# Varying an antibody interface against an Sm-like protein

The target was the probable U6 snRNA-associated Sm-like protein of Encephalitozoon cuniculi: MLDPFCFLKMYLKERVEVKTKSGEAYTGTLEGFDEHINLMLTCSSVEGSEDKVLFLRGENILFVGPRLLL

The starting binder was an antibody Fv: VH: EVQLVESGGGLVKPGGSLRLSCAASGFTFSEYDMHWVRQTPEKRLEWVATISSDGSRTYFPDSVKGRFTISRDNAKNSLYLQMNSLRAEDTAVYYCARLVYFVIPKHDEDEDVWGQGTTVTVSS VL: DIVMTQTPLSLSVTPGQPASISCKSSQRLLESKFLDLLNWYLQKPGQSPQLLIYYAKYSASGVPDRFSGSGSGTDFTLKISRVEAEDVGVYYCMQHLRFPLTFGGGTKVEIK

Modelled complex:
Amino acid sequence: MLDPFCFLKMYLKERVEVKTKSGEAYTGTLEGFDEHINLMLTCSSVEGSEDKVLFLRGENILFVGPRLLL
Amino acid sequence: EVQLVESGGGLVKPGGSLRLSCAASGFTFSEYDMHWVRQTPEKRLEWVATISSDGSRTYFPDSVKGRFTISRDNAKNSLYLQMNSLRAEDTAVYYCARLVYFVIPKHDEDEDVWGQGTTVTVSS
Amino acid sequence: DIVMTQTPLSLSVTPGQPASISCKSSQRLLESKFLDLLNWYLQKPGQSPQLLIYYAKYSASGVPDRFSGSGSGTDFTLKISRVEAEDVGVYYCMQHLRFPLTFGGGTKVEIK
Repeated sequence: MLDPFCFLKMYLKERVEVKTKSGEAYTGTLEGFDEHINLMLTCSSVEGSEDKVLFLRGENILFVGPRLLL
Repeated sequence: EVQLVESGGGLVKPGGSLRLSCAASGFTFSEYDMHWVRQTPEKRLEWVATISSDGSRTYFPDSVKGRFTISRDNAKNSLYLQMNSLRAEDTAVYYCARLVYFVIPKHDEDEDVWGQGTTVTVSS
Repeated sequence: DIVMTQTPLSLSVTPGQPASISCKSSQRLLESKFLDLLNWYLQKPGQSPQLLIYYAKYSASGVPDRFSGSGSGTDFTLKISRVEAEDVGVYYCMQHLRFPLTFGGGTKVEIK
């Protein structure tokens, strides 16, 4: 079984996809994480403006992976 | 115990319609995307439909697009497949599935779950 | 569509002997630098499919140590170090890199 923290270390500064328990899906670069699986992502704007920083609380995260289908 | 139970299969003539149901239990159904996968008489597996956890997005292969509709009722822990304009090549065992292809889940999210299947036969 | 090709179509194995099943994809399944989006399933007689291996090489919960997955890119292998009677069934690979989700044609494993 793949260890979750090994995955997060592997994908630090890499693109990940996150699904929340409410059904929201996010794609961005994994900038950081902590022992509670709180995540910090940067997501590019469609308009070419500055990247948005997104903070996702571990309690609301359902999945993290290299690619989600939905 | 995590469980998926399909129903609604049967014999139908070409051009007919059939609605399949899938009853889910033992997990928080509304958190998961759900899938239909069918197995032909030749034992080939074919993905048929996917619906997002909140029901807002659906996906189909070209072979069924426009003929099949997937829906869910999260209050009833139920998944549905509406099949219209059925053809002989739609004859298969239809499985309801929770497919897992990610890394950081709750413990119970490590496993795929498939139902036992329901048989659809499209024949004159 | 990503085409998944399995070989052999069938395999007859003496109990206790190893088995090896190949799955080749028409496109690379490595989404990022690290993980291939390839699963292996077993369908035992009279049962629905069950997950054995995910991301090409990680065992699902409860899967015996004798099952191992390897390979990267387009070439993948499932090995059973010592085949047992309970391993009889049809093995499928599946890619989940992109829609449509596609399966290999299956490899039937039986005891001789």

The prefixes H: and L: mark the binder's heavy and light chains, and unprefixed residues belong to the target. Numbering runs sequentially along each chain.

The site combined a hydrophobic N-terminal patch (Met1, Leu2, Pro4, Phe7), a strand (Leu62 to Gly65) and a leucine tail (Leu68 to Leu70), bordered by charged Glu14, Lys19 and Lys21. CDR-H3 lay against the strand, CDR-L1 and CDR-L2 covered the N-terminal region, and both chains held the tail. All structures and binding outcomes here were predicted by computer rather than measured.

## Trial 1

In the starting design, the first baseline, H:Glu31 touched Leu62, H:Val103 lay against Leu2, Pro4 and Phe7, and L:Tyr58 met Leu2. Combining H:E31L, H:V103A and L:Y58M gave a predicted loss.

The leucine reached Lys21 and Ser22, and the methionine retained Leu2. The alanine kept its backbone hydrogen bond to Val64 but packed only against Phe7. Thinner packing may have contributed, although no mutation was isolated.

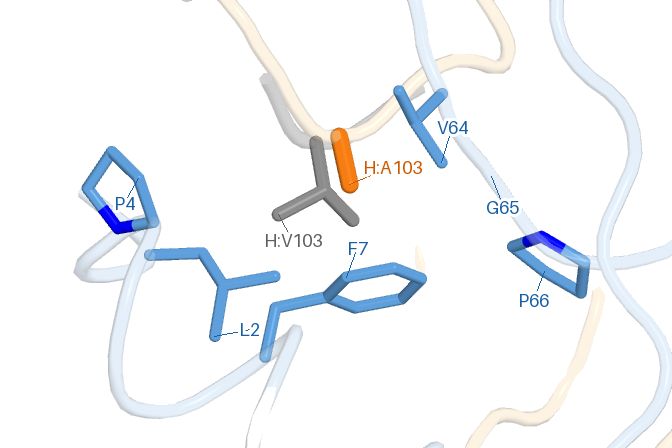
H:V103A near Leu2, Pro4 and Phe7, with the old side chain gray, the new one orange and target residues blue. The close-ups each come from a single predicted structure, whose polar contacts are dashed; the text counts only contacts that most of the models share.

## Trial 2

H:E31L was next paired with L:Y58F, replacing residues that touched Leu62 and Leu2, respectively. Predicted affinity increased, and this became the baseline.

H:Leu31 lay against Lys21 and Leu62 while its backbone hydrogen-bonded to Lys19, and L:Phe58 covered Met1 as well as Leu2. Together, these contacts perhaps outweighed a lost salt bridge between H:Asp33 and Lys19.

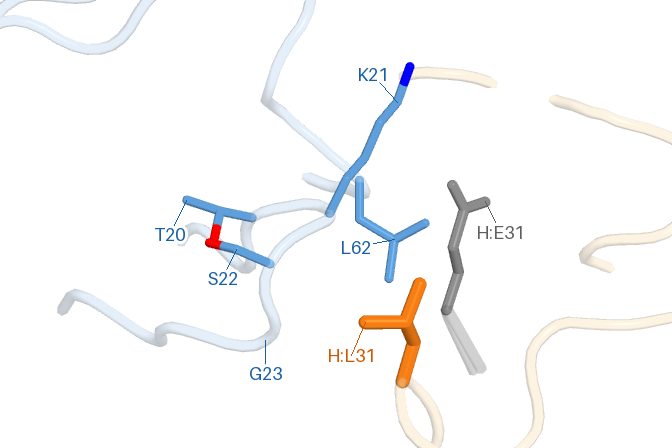
H:E31L beside Lys21 and Leu62.

## Trial 3

H:D33S altered a residue that grazed Leu69, and H:P105W one that rested on Ile61 and Leu62. Predicted affinity hardly moved, so neither was kept.

The serine hydrogen-bonded to the tail's backbone, and the tryptophan spanned Pro4, Ile37, Ile61 and Val64. Neighboring H:Ile104 lost Pro4 and Leu8, suggesting that the bulky ring redistributed packing without improving it.

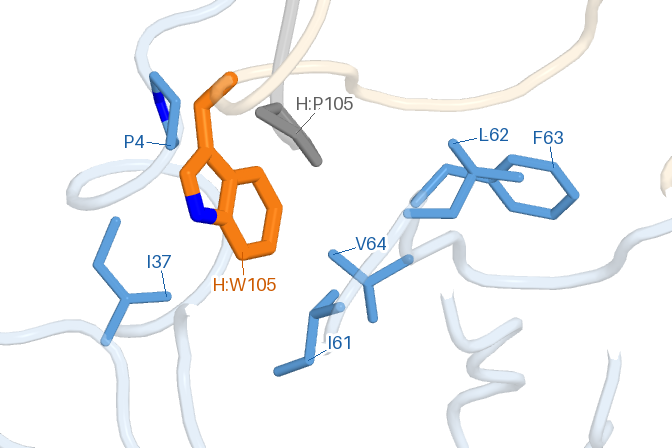
H:P105W with Pro4, Ile37, Ile61 and Val64.

## Trial 4

H:V103R, L:L35V and L:F58V all faced the N-terminal region. H:Val103 had touched Leu2 and Phe7; L:Leu35, Phe7, Tyr11 and Pro66; and L:Phe58, Met1 and Leu2. The predicted loss was large, and the baseline stood.

The binder could not be placed reliably, leaving its new contacts unknown. Putting a charge against a hydrophobic patch while shrinking other side chains covering it was a plausible cause.

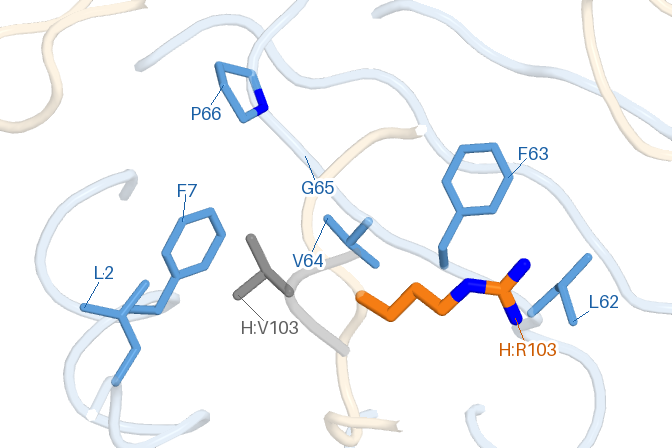
H:V103R with Leu2, Phe7 and Val64.

## Trial 5

This trial combined H:I104F, L:F34R and L:F58H. H:Ile104 had contacted Pro4, Leu8, Ile37 and Val64; L:Phe34, Met10, Tyr11 and Glu14; and L:Phe58, Met1 and Leu2. With predicted affinity about level, the set was dropped.

The arginine formed a salt bridge with Glu14, but L:Lys33 lost its own. The phenylalanine touched only Phe63, without the backbone bond to Val64, and the histidine only Leu2. These changes may have offset one another.

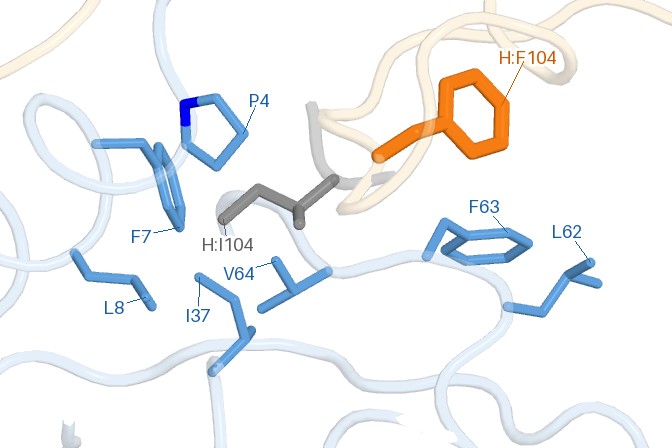
H:I104F with Pro4, Ile37, Phe63 and Val64.

## Trial 6

L:F99G removed a CDR-L3 ring that lay against Leu69 and Leu70. The result was a predicted gain and a new baseline.

The glycine made a backbone-to-backbone hydrogen bond with Leu69, while L:Leu101 reached Leu70 and H:Tyr101 reached Leu68. Removing the side chain probably let the tail approach the loop's main chain, with other residues supplying the packing.

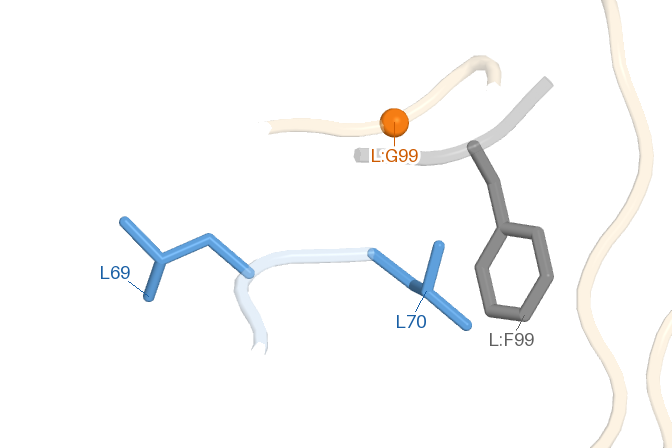
L:F99G beside Leu69 and Leu70.

## Trial 7

The framework residue L:Tyr54 hydrogen-bonded to the backbone of Leu2, and L:Y54F deleted its hydroxyl. Predicted affinity decreased, so the tyrosine stayed.

The phenylalanine only brushed Leu2. Because nothing but the hydroxyl had been removed, the missing hydrogen bond was the likeliest explanation.

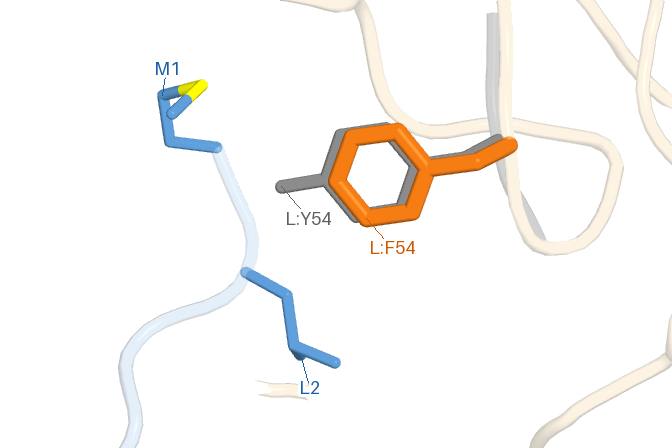
L:Y54F near Met1 and Leu2.

## Trial 8

Within CDR-H3, H:Y101F, H:K106D and H:H107D replaced residues that touched Leu68, Met1 and, faintly, Leu62, respectively. A predicted gain carried all three into the baseline.

H:Phe101 retained Leu68, H:Asp107 had no stable partner, and H:Asp106 formed a salt bridge with Lys21. The original lysine had sat near Lys21 in the starting design, so charge reversal offered a reasonable explanation, though it was not tested alone.

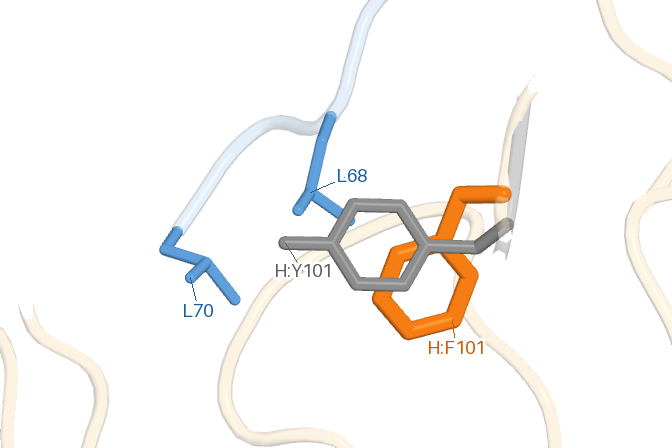
H:Y101F with Leu68 and Leu70.

## Trial 9

H:L31N, L:F58Y and L:S59R came next. H:Leu31 had covered Lys21 and Leu62, L:Phe58 had covered Met1 and Leu2, and L:Ser59 had skimmed Met1. The combination lowered predicted affinity and was discarded.

The asparagine lost Lys21, the tyrosine lost Met1, and the arginine remained peripheral. H:Phe102 also lost Glu17, Val64 and Gly65, so the cost may have been spread across the interface.

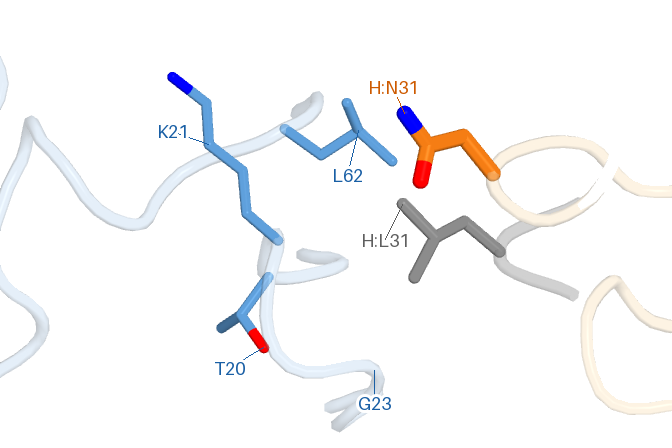
H:L31N beside Lys21 and Leu62.

## Trial 10

Before H:V103S, L:F34I and L:H96M, the valine touched Pro4 and Phe7 and bonded to Val64, the phenylalanine met Met10, and the histidine grazed Leu68. The prediction was essentially unchanged, and the baseline was retained.

The serine gave up the valine's contacts, but the isoleucine added Tyr11 and Glu14, and the methionine settled against Leu68. H:Phe102 reached Leu2 and Phe7, possibly compensating for the valine.

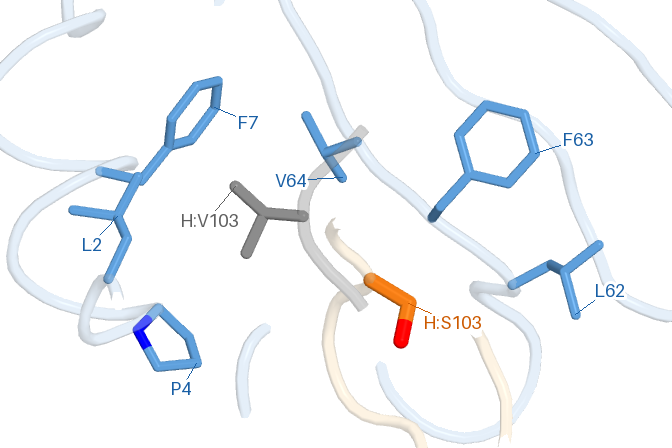
H:V103S with Pro4, Phe7 and Val64.

## Trial 11

L:L97V shortened a CDR-L3 residue that scarcely reached Leu69. It made no appreciable difference to predicted affinity and was not adopted.

The valine was equally marginal, suggesting that this side chain contributed little. H:Phe102 lost Glu17, Val64 and Gly65 here too, so that change alone was a poor guide to outcome.

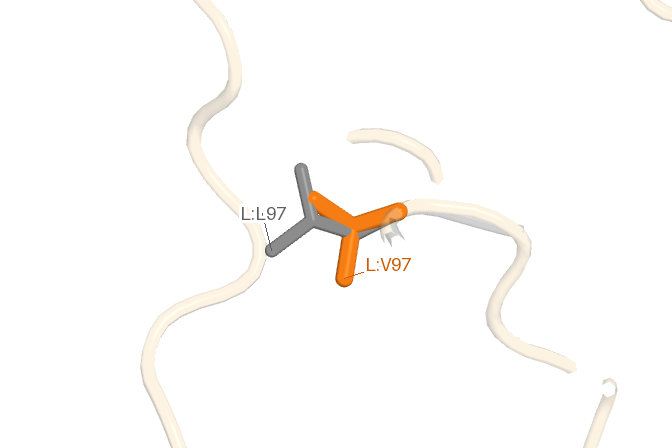
L:L97V, with no target residue close enough to be drawn.

## Trial 12

L:E31I, L:F34I and L:R98I introduced isoleucines. L:Glu31 had hydrogen-bonded to Tyr11 and paired with Arg67, L:Phe34 had touched Met10, and L:Arg98 had brushed Leu69. Neither a predicted gain nor a loss emerged, and the baseline remained.

L:Ile31 and L:Ile98 only skimmed Leu69, whereas L:Ile34 covered Met10, Tyr11 and Glu14. Its broader packing may have balanced the lost polar bonds.

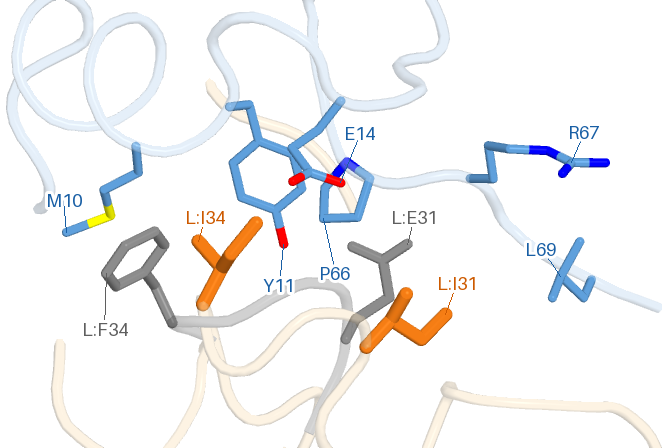
L:F34I and L:E31I with Met10, Tyr11, Glu14 and Arg67.

## Trial 13

H:F102P replaced a ring lying across Glu17, Phe63, Val64 and Gly65. It came with H:D108G and L:S32N, at residues touching Met1 and Tyr11, respectively. Predicted affinity fell, and none was retained.

Neither proline nor glycine held a lasting contact, and the asparagine shifted to Glu14. Losing the aromatic surface probably mattered, and proline may also have constrained the loop.

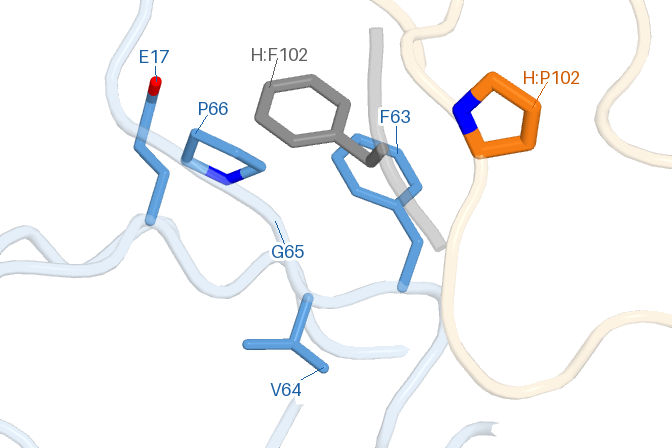
H:F102P with Glu17, Phe63, Val64 and Gly65.

## Trial 14

H:F102I replaced the same ring, H:D106W removed the salt-bridge partner of Lys21, and L:L101V shortened a residue on Leu70. A predicted loss left the baseline in place.

The isoleucine kept only Phe63, the valine still met Leu70, and the tryptophan spread over Ile37 and Ile61 to Val64. That added surface apparently could not repay the loss of the ring, the salt bridge and heavy-chain packing around Leu70.

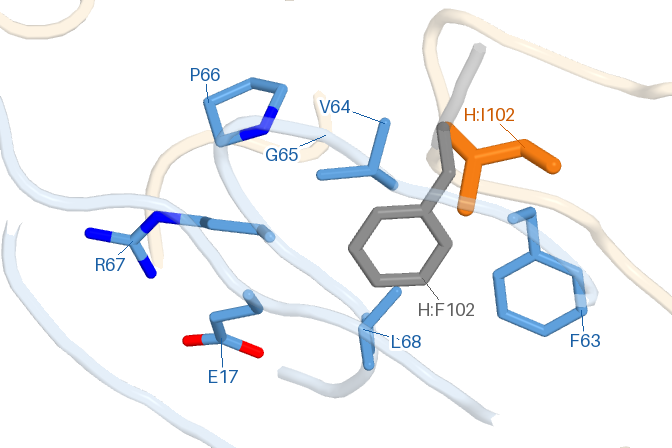
H:F102I near Glu17, Phe63 and Gly65.

## Trial 15

H:D107H and L:F58Y restored starting residues, alongside L:F34K. H:Asp107 had lacked a steady partner, L:Phe58 had touched Met1 and Leu2, and L:Phe34 had touched Met10. Predicted affinity increased slightly, making this the baseline.

The histidine grazed Met1, the tyrosine retained Met1 and Leu2, and the lysine lay along Met10, Tyr11 and Glu14. Its long, positively tipped chain may have suited this partly acidic edge, although no salt bridge appeared.

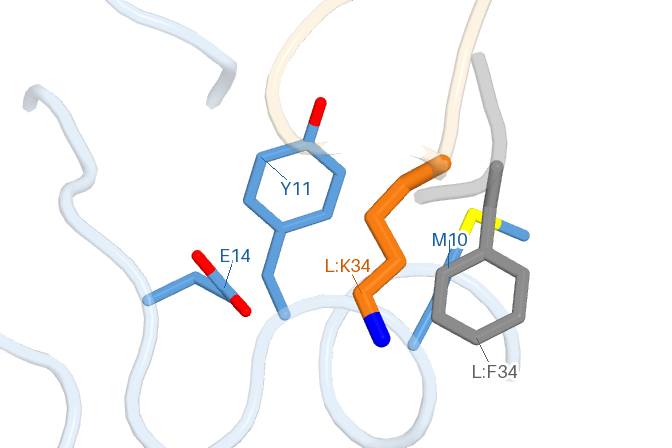
L:F34K beside Met10, Tyr11 and Glu14.

## Trial 16

H:I104V, H:P105A and L:Y55L each reduced a side chain. H:Ile104 had loosely contacted Pro4, Leu62 and Phe63, H:Pro105 had met Ile37, and L:Tyr55 had covered Leu2 and Pro66. Predicted affinity held steady, and the baseline was kept.

The valine engaged Pro4, Ile37 and Val64, gaining a backbone bond to Val64, while the alanine and leucine made only glancing contact. Closer packing in one place seemingly offset looser packing elsewhere.

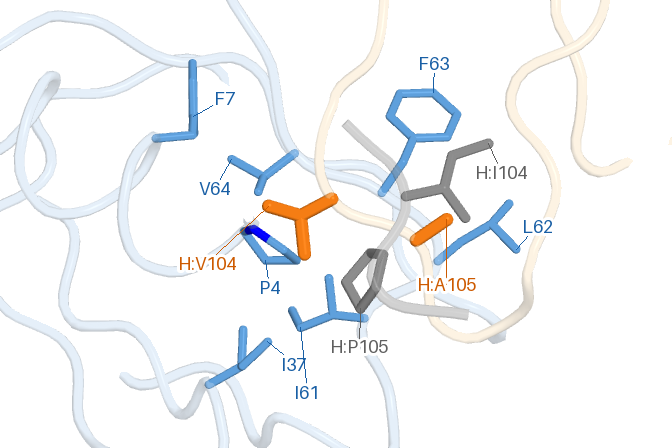
H:I104V and H:P105A with Pro4, Ile37 and Val64.

## The resulting design

The best design came from trial 15 and showed a large predicted gain over the start, with a confidently modelled interface. Its net mutations were H:E31L, H:Y101F, H:K106D, L:F34K and L:F99G.

Its sequence was: VH: EVQLVESGGGLVKPGGSLRLSCAASGFTFSLYDMHWVRQTPEKRLEWVATISSDGSRTYFPDSVKGRFTISRDNAKNSLYLQMNSLRAEDTAVYYCARLVFFVIPDHDEDEDVWGQGTTVTVSS VL: DIVMTQTPLSLSVTPGQPASISCKSSQRLLESKKLDLLNWYLQKPGQSPQLLIYYAKYSASGVPDRFSGSGSGTDFTLKISRVEAEDVGVYYCMQHLRGPLTFGGGTKVEIK

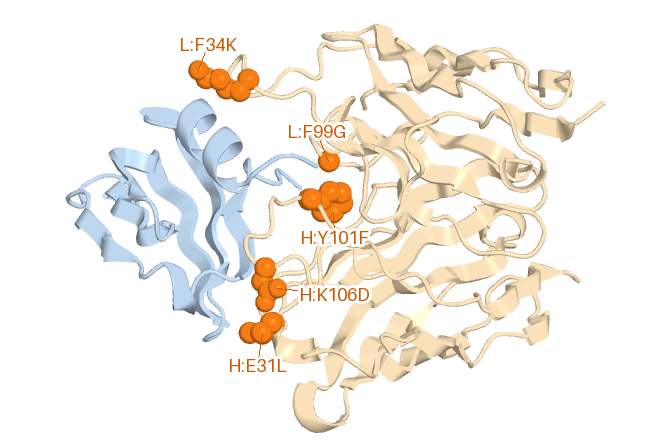
The final complex, with the target pale blue, the binder pale orange and side chains that differ from the start as orange spheres.

## What the predictions favor

The clearest preferences, each isolated by a single mutation, involved hydrogen bonds to the target's backbone. The predictions favored L:Tyr54, whose hydroxyl reached Leu2, and L:Gly99, which appeared to make room for Leu69.

Evidence from combined mutations was less direct. It favored an aromatic H:Phe102 on the strand, a nonpolar H:Leu31 by Leu62, and hydrophobic cover for Phe7 from H:Val103 and L:Leu35, although H:Ser103 was tolerated in one combination. At the edges, it favored L:Lys34 near Glu14 and an acidic H:Asp106 near Lys21, though the latter's salt bridge was absent from the final model.

The predictions argued against removing the L:Tyr54 hydroxyl, replacing the H:Phe102 ring, or placing arginine against the hydrophobic patch while trimming the side chains around it. Extra bulk was no reliable route either, since neither tryptophan variant produced a predicted gain.